# Substitutions in a nanobody directed at Head Tail Connector Protein

Target, Head Tail Connector Protein: MLEEIKNYLNITWEDEDIDNKLKSLIEQSKQSIKNLMGADIDFTKNLEMKELLFNRVRYAYNNAIEYFESNFAHEILRLQLQEGVKKLEK

Starting nanobody (VHH): EVQVVESGGGLVQPGGSLRLSCAASGFSFSFSKLNLGWYRQAPGNQHERVAIINSKGGTYYPDSVKGRFTISRDNAKNTGYLQMNSLKSEDTAVYYCAAESEDSPDNFYWGQGTQVTVSS

This is the structural model for those sequences.
Amino acid sequence: MLEEIKNYLNITWEDEDIDNKLKSLIEQSKQSIKNLMGADIDFTKNLEMKELLFNRVRYAYNNAIEYFESNFAHEILRLQLQEGVKKLEK
Amino acid sequence: EVQVVESGGGLVQPGGSLRLSCAASGFSFSFSKLNLGWYRQAPGNQHERVAIINSKGGTYYPDSVKGRFTISRDNAKNTGYLQMNSLKSEDTAVYYCAAESEDSPDNFYWGQGTQVTVSS
């Protein structure tokens, strides 16, 4: 996950402080998205949720986290509905 | 143009009831093929999904509203409903209706919201 996000952010150099910051932001973002969806999410299998995770990390890394939910409201609500419909189809 | 419009919001005392409506129009496909959801957002909070009804009539509610809220649909009127009973101050929020087509991932629509305020 960390190396994928570094590639997503175009971080091509080694920096322990950056790596530690990104690891923290990844875990925070995973928990935030799980709370939003009301479900446990496998970010390795669900590519749409993985893309949302990468965008949240990008916003948080760039000190813009307060804009993430408003800018992604359409995608968040769409994914929340899909997740709920999946529960009904079990 | 496809539209989803919420109505029925307002001010109500704790313990009261409201019925929200979700009117859908402009579809080139059947309303009966839509999955419907109700969401709410209070200032400073994330969107919370409070009710879902699929095209087959199956429903889901989170524990926060289960037993108090009921989603339903009238396919002949292209309308969904949210019956809210035993309202609490923490139910105060803007309520949004959303619809998605089972047949196309691009067909997701949501409205402008309707304000519900629960206050004595």

The site is largely helical and centres on target residues Ala73 to Leu88, where Leu77, Leu81, Val85 and Leu88 form a hydrophobic strip. The starting binder meets it with all three complementarity-determining regions (CDRs) and several framework residues. Numbering is sequential along each chain and follows no antibody scheme.

All structures and effects on binding described here are computed predictions, not laboratory measurements. Each trial is compared with the parent sequence, meaning the best design up to that point.

## 1. p.Asn54Tyr and p.Gly58Ile

The CDR2 substitutions p.Asn54Tyr and p.Gly58Ile are together predicted to be severely damaging. In the parent sequence, Asn54 rests against target Leu88 and Gly58 grazes it. The variant has no reliable placement on the target. Two bulky side chains may crowd this end of the helix, but their effects cannot be separated.

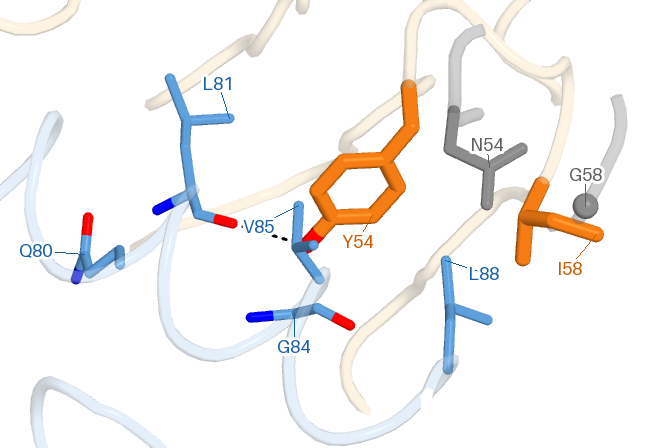
Binder p.Asn54Tyr and p.Gly58Ile near target Gly84, Val85 and Leu88, with old side chains gray, new ones orange and target residues blue. Each close-up shows one of several predicted models, with close polar atoms joined by dashes; the text counts only contacts that most of the models share.

## 2. p.Gly37Val and p.Gly58Met

Combining p.Gly37Val in CDR1 with p.Gly58Met in CDR2 is also predicted to be severely damaging. The glycines lie at the edge of contact with target Leu81 and Leu88, respectively, and no dependable complex emerges once both are replaced. Either may provide space or backbone freedom that a larger residue removes.

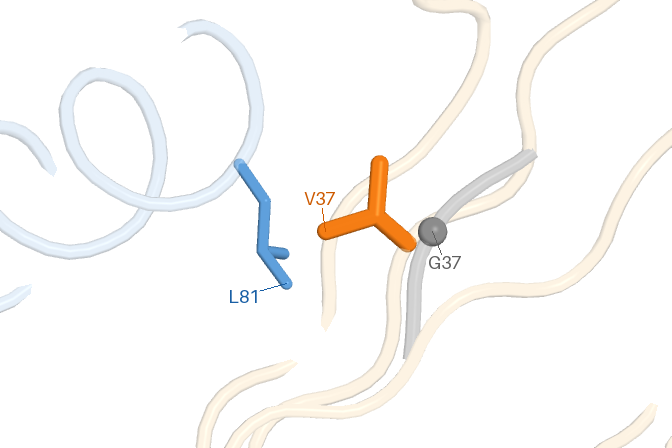
Binder p.Gly37Val beside target Leu81.

## 3. p.Ile52His

In CDR2, p.Ile52His is predicted to be highly damaging. Binder Ile52 sits against target Leu81, Gly84 and Leu88, whereas the histidine variant cannot be positioned with confidence. A polar ring probably fits poorly into the nonpolar hollow that the glycine leaves between the leucines.

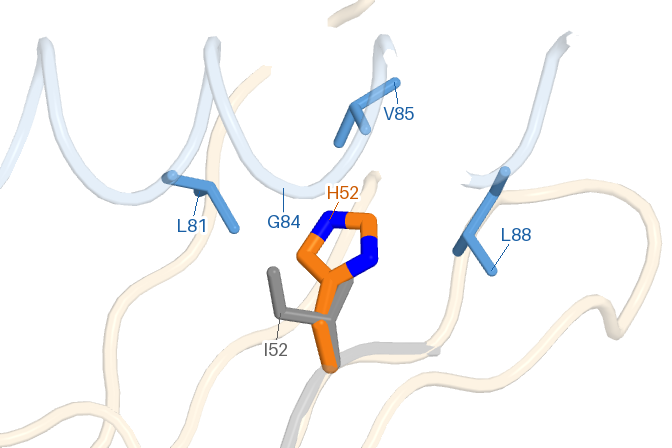
Binder p.Ile52His overlaid on the parent pose, with target Leu81, Gly84, Val85 and Leu88.

## 4. p.Phe108Gln

A damaging effect is predicted for p.Phe108Gln in CDR3. Binder Phe108 lies against target His74, Leu77, Arg78 and Leu81, and the variant's binding geometry is uncertain. Flexible, polar glutamine presumably cannot replace the ring's broad hydrophobic face.

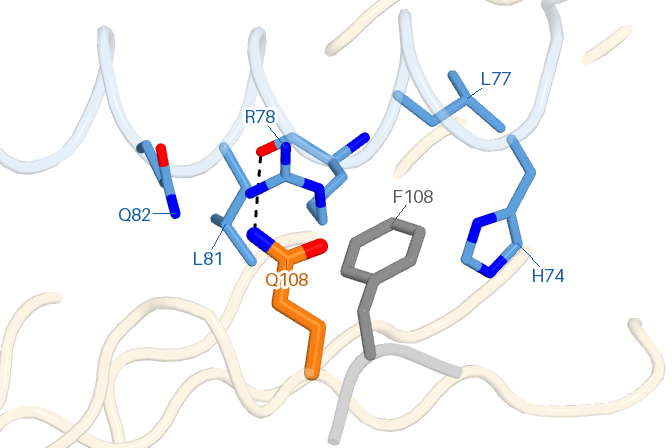
Binder p.Phe108Gln among target His74, Leu77, Arg78, Leu81 and Gln82.

## 5. p.Tyr60Phe

The CDR2 substitution p.Tyr60Phe is predicted to be tolerated, with essentially no change. Binder Tyr60 contacts target Lys87 and Leu88, while phenylalanine keeps only Leu88. The hydroxyl and the lysine contact appear dispensable. The starting design remains the parent sequence.

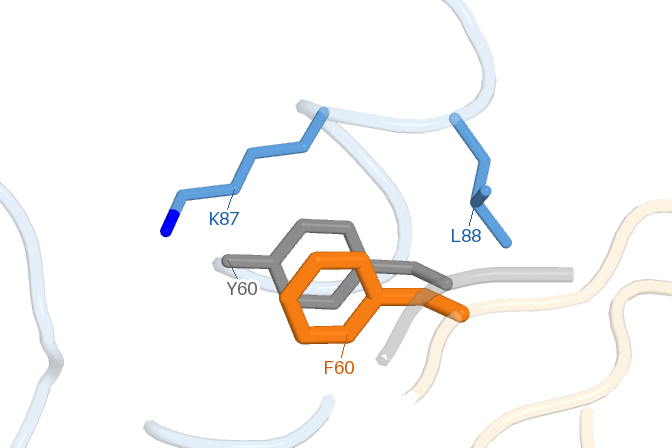
Binder p.Tyr60Phe beside target Lys87 and Leu88.

## 6. p.Asn54Thr

Introducing p.Asn54Thr into CDR2 is predicted to be advantageous. Threonine retains asparagine's contact with target Leu88 and adds Val85, plausibly because a compact side chain with a methyl group suits these aliphatic neighbours.

Elsewhere, binder Asp106 gains a salt bridge to target Arg78 but approaches the similarly charged target Glu48. Binder Arg49 is no longer near the positive charge of target Lys87. Binder Tyr60 loses contact with that lysine, and binder His47 loses its backbone hydrogen bond to target Gln80. The benefit may therefore involve a wider adjustment. The substitution is carried forward.

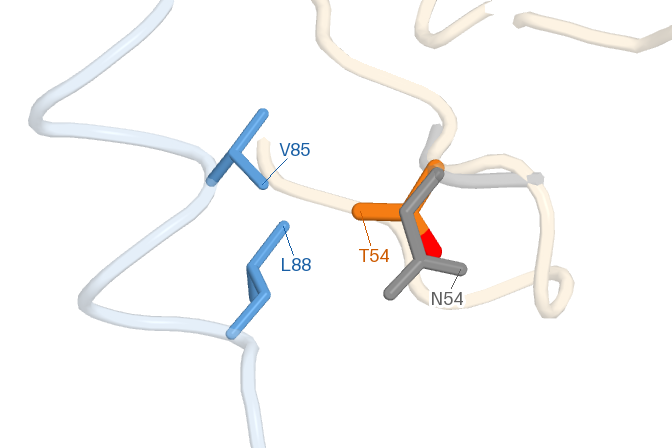
Binder p.Asn54Thr beside target Val85 and Leu88.

## 7. p.Tyr60Gly

The prediction for p.Tyr60Gly is neutral. Removing the ring leaves only a marginal contact with target Leu88, and binder Trp110 loses its contacts with target Ala73 and His74, including a hydrogen bond. These interactions apparently contribute little here. The parent sequence keeps Tyr60.

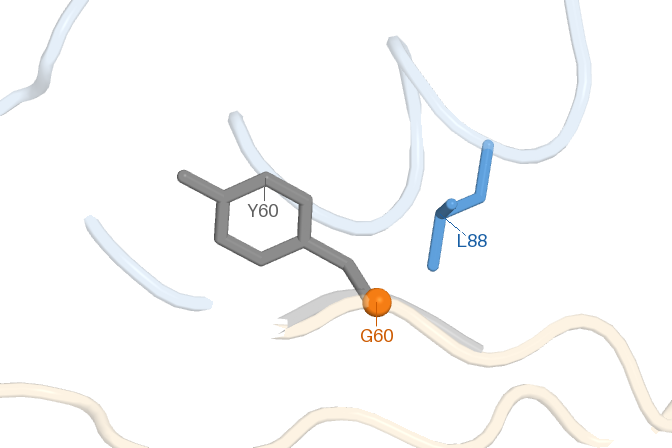
Binder p.Tyr60Gly beside target Leu88.

## 8. p.Gly37Ile and p.Tyr60Ile

Together, p.Gly37Ile and p.Tyr60Ile are predicted to be damaging. Binder Ile37 and Asn35 now pack against target Leu81, and binder Ile60 reaches target Gly84 and Lys87 as well as Leu88. However, framework Tyr39 loses its hydrogen bonds to the target backbone at Leu77 and Leu81, along with its contact with Gln80. The added packing may not repay that loss, although neither substitution is tested alone.

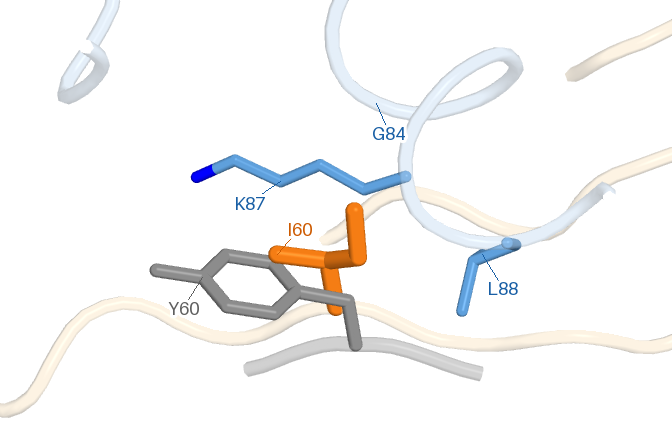
Binder p.Tyr60Ile with target Gly84, Lys87 and Leu88.

## 9. p.Asn35His and p.Gly58Arg

Pairing p.Asn35His in CDR1 with p.Gly58Arg in CDR2 is predicted to be advantageous. Binder His35 keeps asparagine's contact with target Val85. Where glycine only skims target Leu88, Arg58 lies against it and hydrogen-bonds to its backbone, a dual role suited to a long chain with a polar tip. Binder Glu100 also gains contact with target Gln82, while binder Trp110 loses its packing and hydrogen bond with target His74. Neither substitution can take sole credit, and both enter the parent sequence.

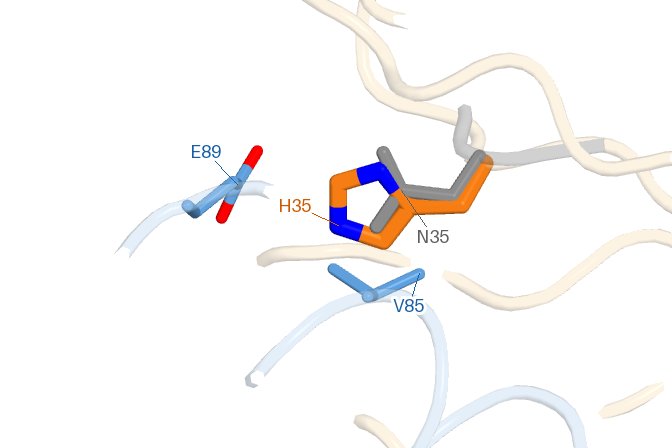
Binder p.Asn35His with target Val85 and Glu89.

## 10. p.Thr54Arg and p.Arg58Ser

For p.Thr54Arg with p.Arg58Ser, the predicted effect is severely damaging. In the parent sequence, Thr54 touches target Val85, Leu88 and Glu89. Arginine keeps Leu88 and forms a salt bridge with Glu89, but gives up Val85. Binder Ser58 scarcely reaches target Leu88 and lacks the backbone hydrogen bond, and binder Glu100 loses target Gln82.

Framework Gln46 gains contacts with target Ser32 and Leu36, and binder His47 regains its bond to target Gln80. These gains and the salt bridge seem unable to replace the close fit of CDR2.

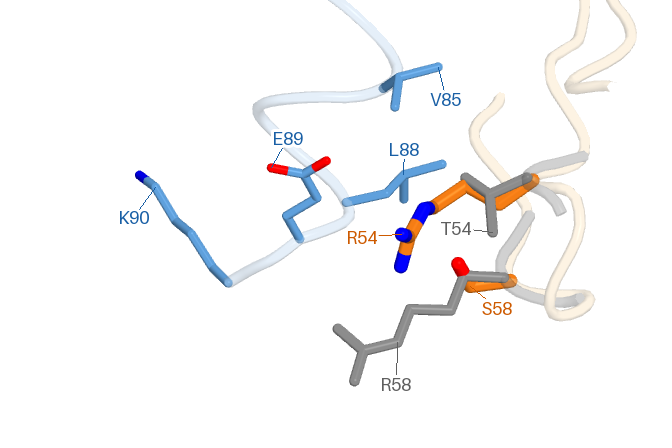
Binder p.Thr54Arg and p.Arg58Ser with target Val85, Leu88, Glu89 and Lys90.

## 11. p.Tyr60Gly

Repeated in the parent sequence that carries His35 and Arg58, p.Tyr60Gly is again predicted to be tolerated without benefit. Packing against target Leu88 dwindles to a slight touch, supporting a peripheral role for the ring. Tyrosine is retained.

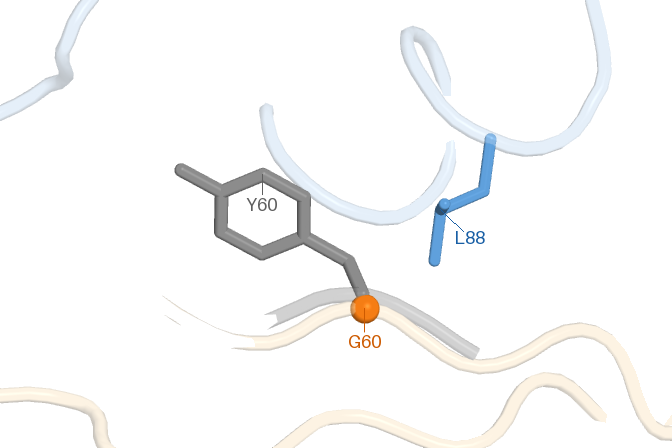
Binder p.Tyr60Gly next to target Leu88.

## 12. p.Phe108Asp

The CDR3 substitution p.Phe108Asp is predicted to be severely damaging. The ring that spans target His74, Leu77, Arg78 and Leu81 is gone, and no trustworthy bound arrangement results. As with glutamine, lost hydrophobic packing is a likely cause. Placing a charge beside the leucines may add a penalty despite the nearby arginine.

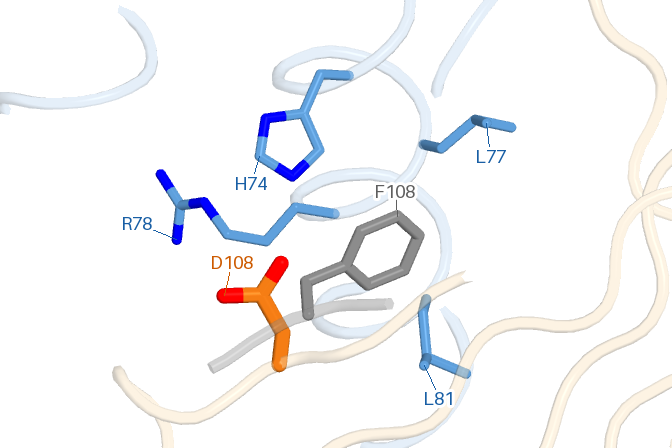
Binder p.Phe108Asp among target His74, Leu77, Arg78 and Leu81.

## 13. p.Ile52Val

Shortening a CDR2 side chain through p.Ile52Val is predicted to be highly damaging. Valine still contacts target Leu81, Gly84 and Leu88, so its own partners do not explain the result. Binder Thr54 loses target Val85 and Glu89, and binder Glu100 loses target Gln82, while framework Gln46, His47 and Arg49 gain contacts, suggesting a shift in seating. Given the histidine result, this position seems to need isoleucine's shape as well as its hydrophobicity.

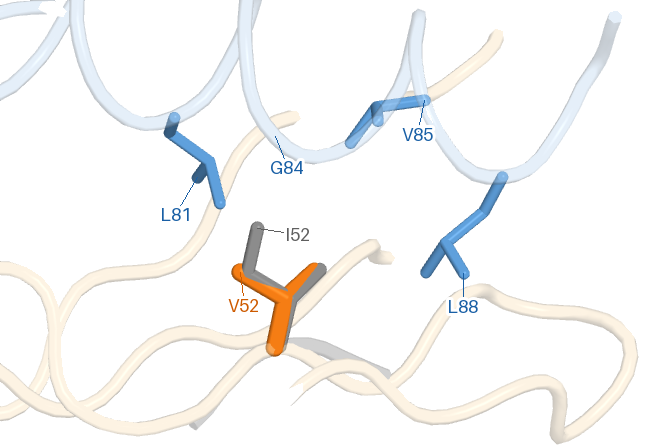
Binder p.Ile52Val with target Leu81, Gly84, Val85 and Leu88.

## 14. p.Glu100Leu

An advantageous effect is predicted for p.Glu100Leu in CDR3. Both side chains contact target Leu81 and Gln82, but leucine probably avoids the cost of partly burying a carboxylate against the hydrophobic strip. Binder Trp110 also recovers its packing and hydrogen bond with target His74. Leu100 joins the parent sequence.

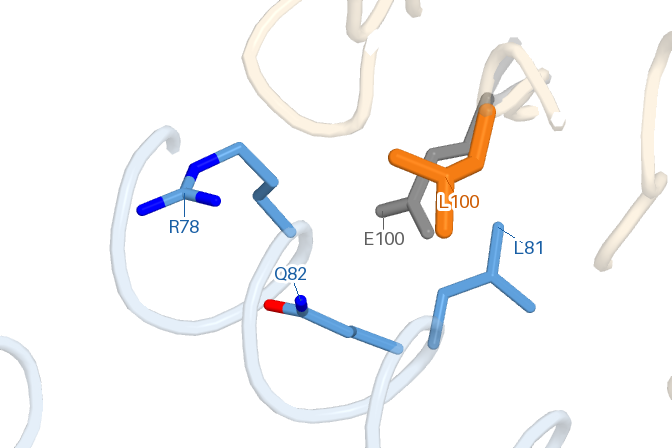
Binder p.Glu100Leu with target Arg78, Leu81 and Gln82.

## 15. p.Asp106Ser

In CDR3, p.Asp106Ser is predicted to be neutral. Serine gives up the salt bridge to target Arg78, which it only brushes, but also removes a negative charge near target Glu48. The two effects may cancel, and the binder keeps Asp106.

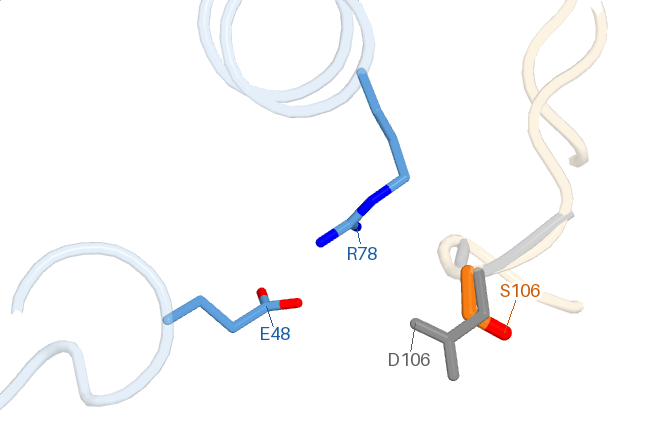
Binder p.Asp106Ser with target Glu48 and Arg78.

## 16. p.Leu100Ile

The substitution p.Leu100Ile is predicted to be tolerated, with no appreciable change. Isoleucine preserves the contacts with target Leu81 and Gln82, suggesting that nonpolar character matters more here than branching. Leucine stays.

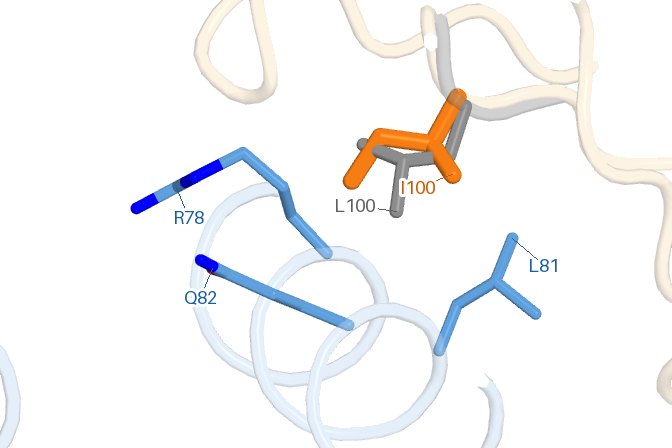
Binder p.Leu100Ile with target Arg78, Leu81 and Gln82.

## Resulting design and target preferences

Best sequence overall: EVQVVESGGGLVQPGGSLRLSCAASGFSFSFSKLHLGWYRQAPGNQHERVAIITSKGRTYYPDSVKGRFTISRDNAKNTGYLQMNSLKSEDTAVYYCAALSEDSPDNFYWGQGTQVTVSS

This design carries p.Asn35His, p.Asn54Thr, p.Gly58Arg and p.Glu100Leu. It is predicted to be a large improvement on the start, with moderate confidence in the modelled interface.

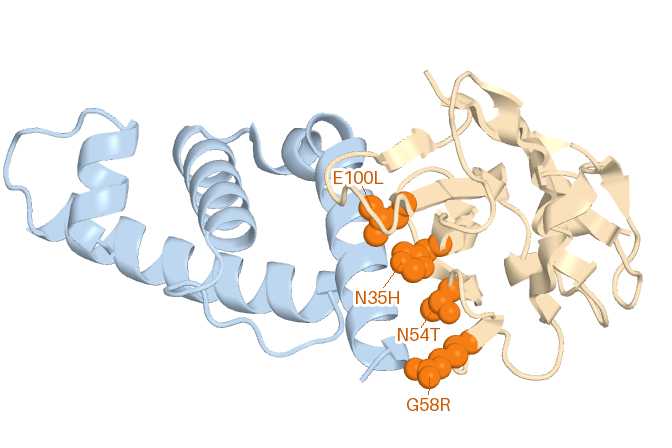
The whole final complex, with the target pale blue, the binder pale orange and side chains that differ from the start as orange spheres.

The predictions favor close, nonpolar coverage of the target strip from Leu77 to Leu88. On the binder, that means isoleucine at 52, a hydrophobic ring such as phenylalanine at 108, compact threonine at 54, and leucine or isoleucine at 100. His35 and Arg58 are favored as a pair. The hydrogen bonds from framework Tyr39 to the target backbone appear worth preserving, though that residue is never varied. Binder positions 60 and 106 are more permissive.

The predictions disfavor polar or charged replacements for binder Phe108 and even a small truncation of Ile52. Bulky residues at 54 and branched residues in place of Gly37 also look best avoided, although that evidence comes only from paired substitutions.